Changes to a minibinder against an anti-sigma factor antagonist

The target was an anti-sigma factor antagonist from the Bacteroidota/Chlorobiota group.

Target sequence: MSLDTFQIHSQTKDGITVLKLQGELDAQTAVVLEEEFDKLLEKQKFQVITNGQALQYIASAGLGVYMAYIERFRDVGGDIKVTHLSERVQHVFDLLGFTKIIDVLGTDDEATQRFQSTS

Starting binder: SNFKPVKPFVDYVLKRLKDADPEKIKKIKDKLDEVEEAVESGSPKAPEALAKLFDLVDELIEEQAQ

Backbone model:
Amino acid sequence: MSLDTFQIHSQTKDGITVLKLQGELDAQTAVVLEEEFDKLLEKQKFQVITNGQALQYIASAGLGVYMAYIERFRDVGGDIKVTHLSERVQHVFDLLGFTKIIDVLGTDDEATQRFQSTS
Amino acid sequence: SNFKPVKPFVDYVLKRLKDADPEKIKKIKDKLDEVEEAVESGSPKAPEALAKLFDLVDELIEEQAQ
């Protein structure tokens, strides 16, 4: 496994799982995120934050993963929230109107507060 | 993987970027049709066509993000 392609570091605290995304999320690496979301759903970890601080690039295949999974999490009372996007990645989200579909927030603490205030 | 999630995503992107380069939009629509036909017929070329479709969508998004 190459450390220079795409990695996910997962930590769960107080029922909220933070996935720290590292590298480039593209057609070759999108399956890594898909498999992680599947694992979280199977383990009934429905409150998810993806932290993009180390996410250098997101291609359409990666955007498609978010679109495919957001309803699955919401259908079981959960959500996927996105934090710490770089200016480049944030611009793509804004361009496609993904901020109207997904909660995009500055920090993990803001996302945690959103999970706690809407429950 | 399942083609069904790909079509709604591509349709969504094209709707958001409807004023982008019409030649690139047409190329994406044509490739989407090719992918749909390849998946429906069980063609062994479906994975390659799908990869090309994402390449074209990426090119459109990147052009619009500048």

Every structure and every effect on binding described here came from computation, not from measurement.

Trial 1 made D58F in the starting binder, the first reference. Binder D58, in helix 3, lay against target A59 and hydrogen-bonded to the backbone and side chain of target S60. The predicted loss was large, and the model could not place the variant reliably. A phenyl ring cannot make those bonds and was probably too bulky here.

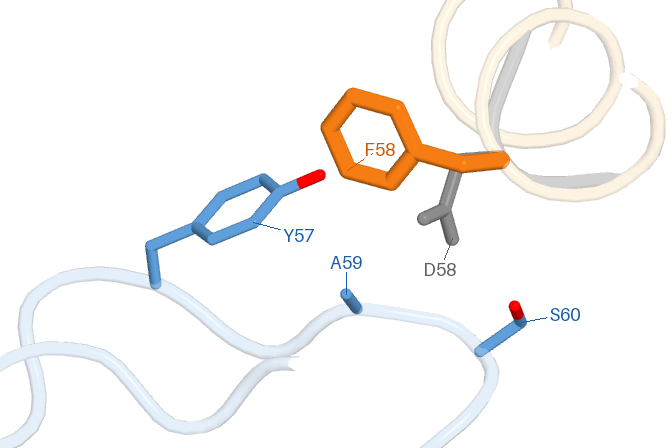
D58F laid onto the reference pose, with the old side chain gray, the new one orange and target Y57, A59 and S60 blue. Throughout, dashed lines are the polar contacts of just the one model drawn; the description keeps to bonds found in a majority of the models.

Trial 2 combined P8R and V13I, in helix 1, with D58L. P8 grazed target M67, V13 rested on target L96, and D58 bonded to target S60. The variant ranked far worse and had no dependable pose. Losing the polar group at 58 was a plausible cause, though the other changes could have contributed.

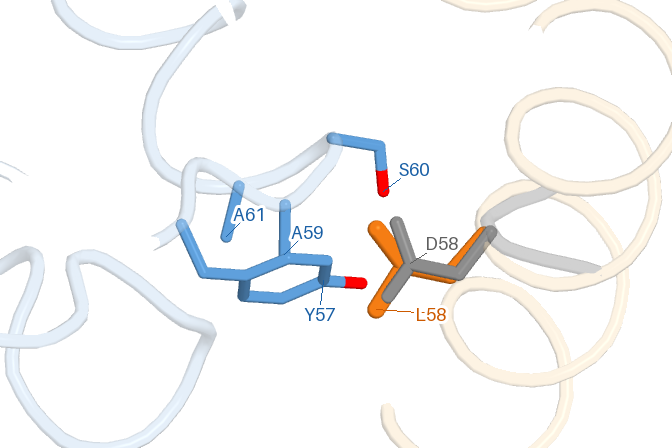
D58L laid onto the reference pose, beside target Y57, A59, S60 and A61.

Trial 3 tried A65V near the end of helix 3, where the alanine backbone hydrogen-bonded to target H91. Predicted binding was essentially unchanged, and the reference stayed. Valine traded that bond for packing against H91, while binder I61 lost its packing on target L96.

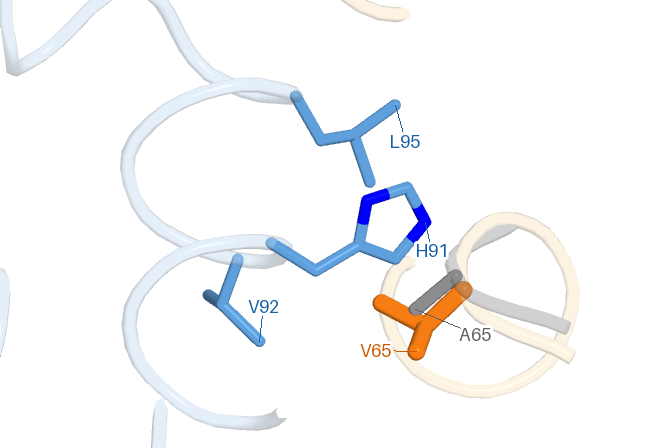
A65V with target H91, V92 and L95.

Trial 4 changed the same alanine beside target H91, this time as A65L. The result was a predicted gain, and it became the reference. Leucine reached target H91, V92 and L95, although I61 again drew back from target L96. Its longer side chain apparently covered a largely nonpolar patch that valine could not span.

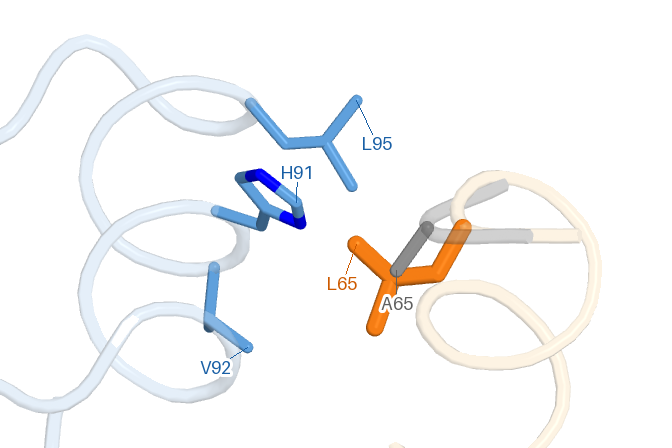
A65L with target H91, V92 and L95.

Trial 5 paired R16S in helix 1 with V57A in helix 3. R16 lay against target L96 and bonded to its backbone, close to the like charge of target K100; V57 rested on target S60. Predicted binding was reduced, so neither was kept. S16 retained the L96 contacts and I61 regained its own, but A57 only brushed S60. The smaller side chains may have buried less surface.

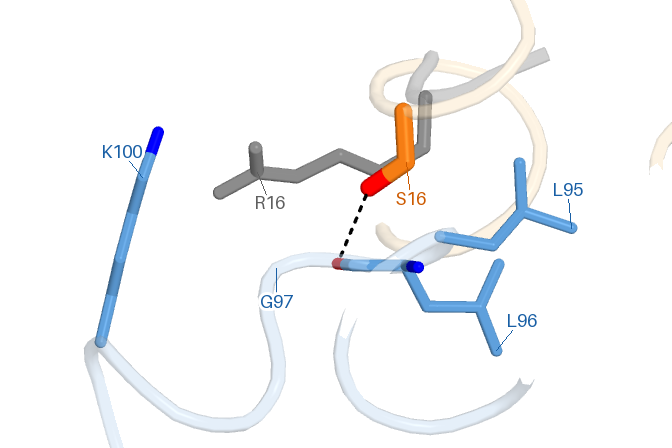
R16S with target L95, L96, G97 and K100.

Trial 6 made D58E, at the contact with target A59 and S60, and Q64E, where helix 3 met target L95. The pair ranked worse and was dropped. E64 still touched L95. E58 kept the A59 contact and the S60 backbone bond, but bonded to target Y57 instead of the S60 side chain. Its extra length may have fitted poorly, or the new charge at 64 may have been costly beside a leucine.

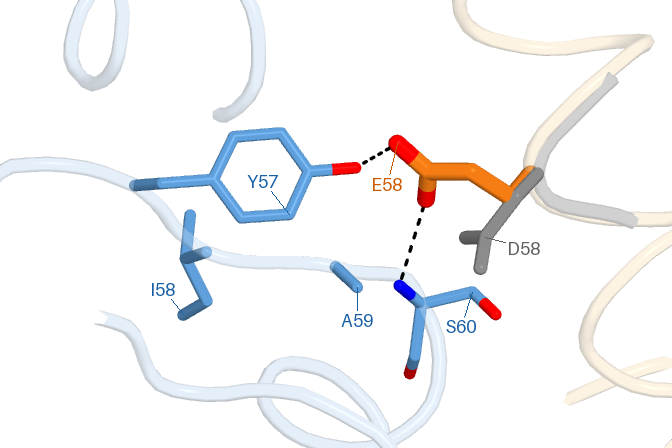
D58E with target Y57, I58, A59 and S60.

Trial 7 brought together Y12F, I61L and E62S. Y12, in helix 1, sat among target M67, L96, F98 and I101 and bonded to the backbone of L96 and G97. In helix 3, I61 lightly touched target S60, L95 and L96, and E62 grazed target Y57. By the model, this variant was less likely to bind, and the reference stood. F12 lost the hydrogen bonds and the L96 packing, L61 met L96, and S62 made no lasting contact. The missing tyrosine hydroxyl was a likely cause, though it was not tested alone.

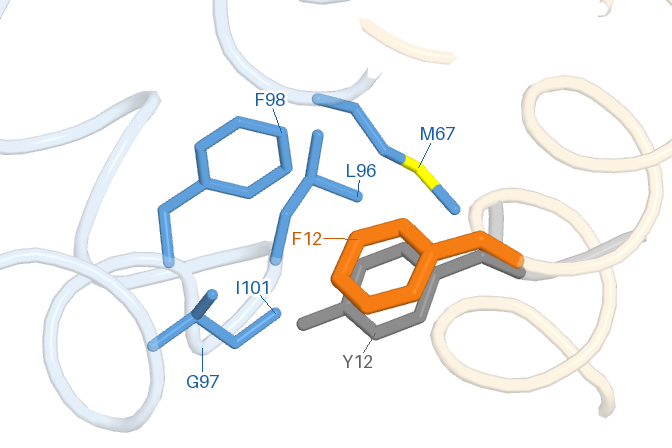
Y12F with target M67, L96, G97, F98 and I101.

Trial 8 applied Y12A, D58Q and I61M, replacing the ring against target M67 and F98, the aspartate bonded to target S60, and a light contact near target L96. The set was predicted to destabilize the complex severely and was discarded. No trustworthy pose emerged, so contacts could not apportion the loss, but both contacting helices may have lost their footing.

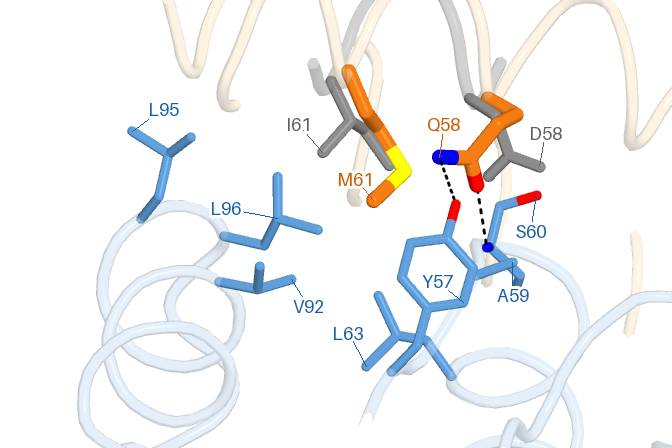
D58Q and I61M with target residues including A59, S60, L95 and L96.

Trial 9 joined P8K to F54H. P8 had only skimmed target M67, while F54, in helix 3, covered target S60 and A61 and bonded to S60 through its backbone. Predicted binding improved, and both changes entered the reference. K8 lay along M67 and formed a salt bridge with target E71. H54 bonded to S60 and still touched A61, while binder P5 eased off target A68. Either the charge pair or the more polar ring could explain the gain.

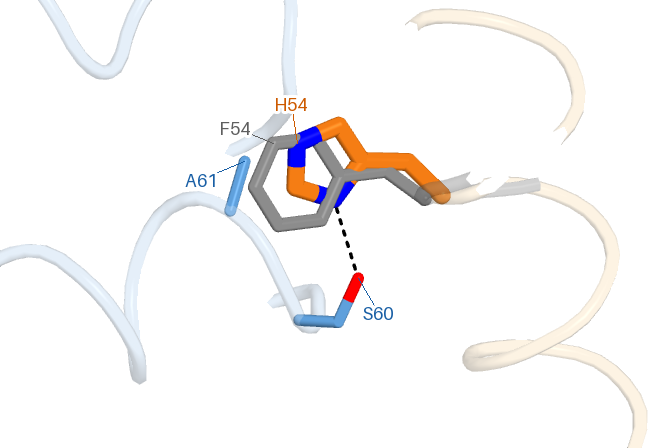
F54H with target S60 and A61.

Trial 10 made P5E, R16K and D58S. P5, early in helix 1, grazed target A68; R16 contacted target L96 near K100; and D58 held target A59 and S60. This design ranked better and became the reference. E5 packed against A68 and formed a salt bridge with target R72. K16 stayed on L96 without the backbone bond or the close approach to K100, and S58 kept only the S60 backbone bond. Elsewhere, binder S1 bonded to target E34 and H54 settled against S60. Better charge matching may have helped, but this trial could not separate the changes.

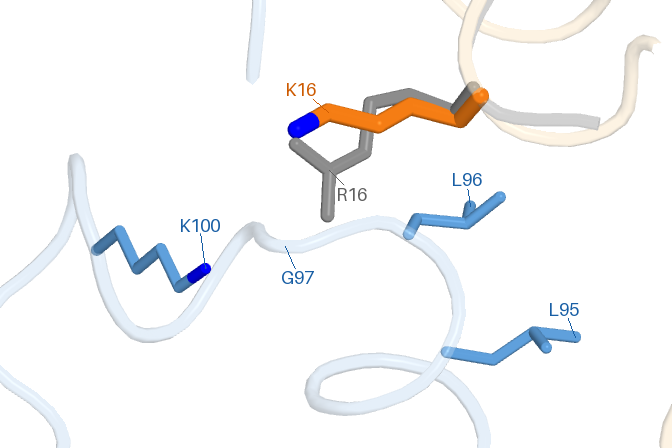
R16K with target L95, L96, G97 and K100.

Trial 11 combined A20G, in a loop with no steady target contact, with S58D, at the serine bonded to the target S60 backbone. A predicted loss followed, and neither was adopted. G20 remained out of contact. D58 recovered its earlier contacts, but H54 no longer packed against S60, nor I61 against target L96, which may have outweighed them.

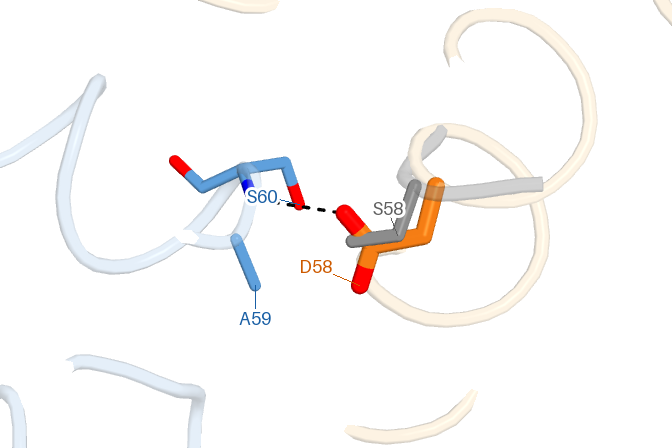
S58D with target A59 and S60.

Trial 12 tested S58D alone at that same backbone contact. It ranked worse, so serine stayed. Aspartate added a bond to the target S60 side chain, yet the same H54 and I61 packing disappeared, as did the S1 side-chain bond to target E34. In this background, the smaller serine probably let neighboring residues sit closer to the target.

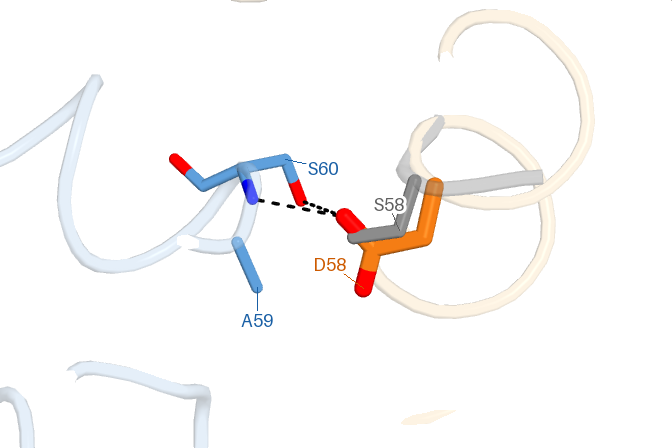
S58D beside target A59 and S60.

Trial 13 made S1D at the binder's N-terminus, where serine bonded to target E34 through backbone and side chain. The variant was far less likely to bind, by the model, and was set aside. D1 had no stable contact, and the bridge from E5 to target R72 vanished, although E62 gained one with target R88. Repulsion between D1 and E34 was the likely trigger.

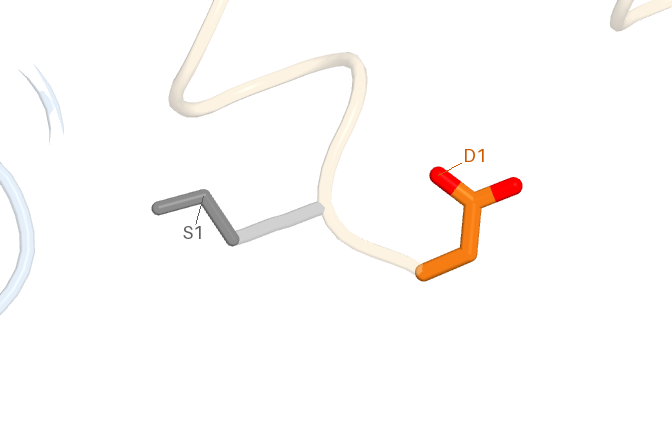
S1D, with the earlier binder laid onto the new pose and no target residue near enough to draw.

Trial 14 paired S1L, at the contact with target E34, with A20G in the noncontacting loop. Predicted binding was about the same, leaving the reference in place. L1 kept the backbone bond to E34 and reached target G64, A68 and Y69. That packing may have been offset as binder F9 parted from target F98, and I61 from target L96.

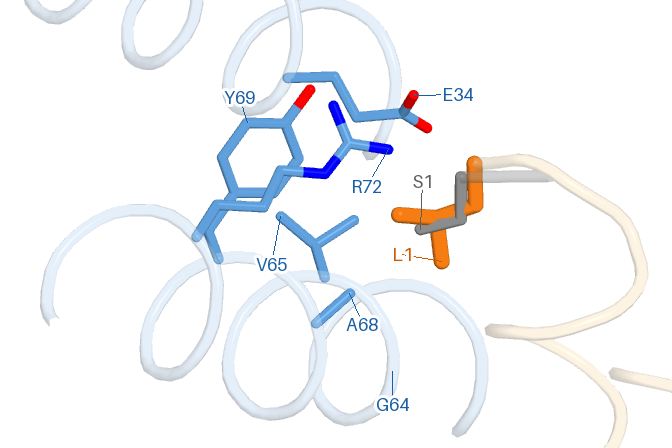
S1L with target E34, G64, V65, A68, Y69 and R72.

Trial 15 made I61V, where isoleucine rested against target L96. The change was predicted to destabilize the complex and was not kept. Valine only skimmed target V92, L95 and L96, suggesting that it was too short to fill the space.

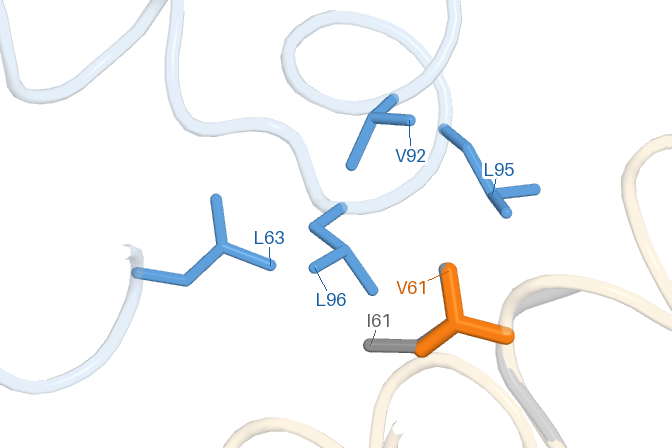
I61V with target L63, V92, L95 and L96.

Trial 16 tested S1L alone, again replacing the serine bonded to target E34. It ranked about level with the reference, which stayed. Leucine held the backbone bond and lay against target G64, V65, A68 and Y69, while the same F9 and I61 contacts were lost. The trade again seemed even, implying that A20G had mattered little.

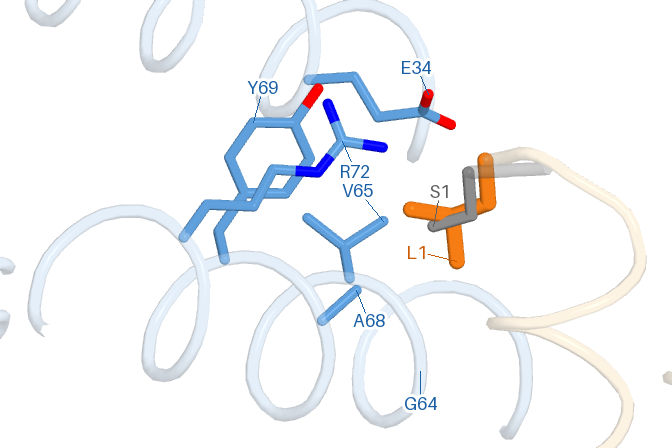
S1L beside target E34, G64, V65, A68, Y69 and R72.

The best design overall came from trial 10 and carried P5E, P8K, R16K, F54H, D58S and A65L. It ranked far better than the start, and its interface was predicted with confidence.

Final binder: SNFKEVKKFVDYVLKKLKDADPEKIKKIKDKLDEVEEAVESGSPKAPEALAKLHDLVSELIEEQLQ

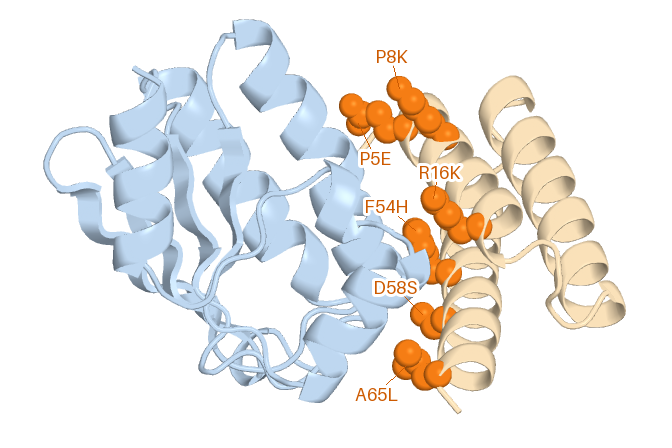
The final complex, with the target pale blue, the binder pale orange and side chains that differ from the start as orange spheres.

The predictions favored a nonpolar core, with binder F9 and Y12 against target M67 and F98, and binder V13, L17 and I61 around target L96. Isoleucine was preferred to valine at 61, and leucine to alanine or valine at 65, facing target H91, V92 and L95. Position 58 was best as a small hydrogen-bonding residue at the target S60 backbone, with serine ahead of aspartate. Support for binder Y12, K16, H54 and V57, and for E5 and K8 opposite target R72 and E71, came only from combined changes. Position 1 accepted serine or leucine, each with a backbone bond to target E34. The predictions argued against an acidic residue there, larger side chains at 58, a shorter one at 61 and, less certainly, removing the hydroxyl or ring of Y12.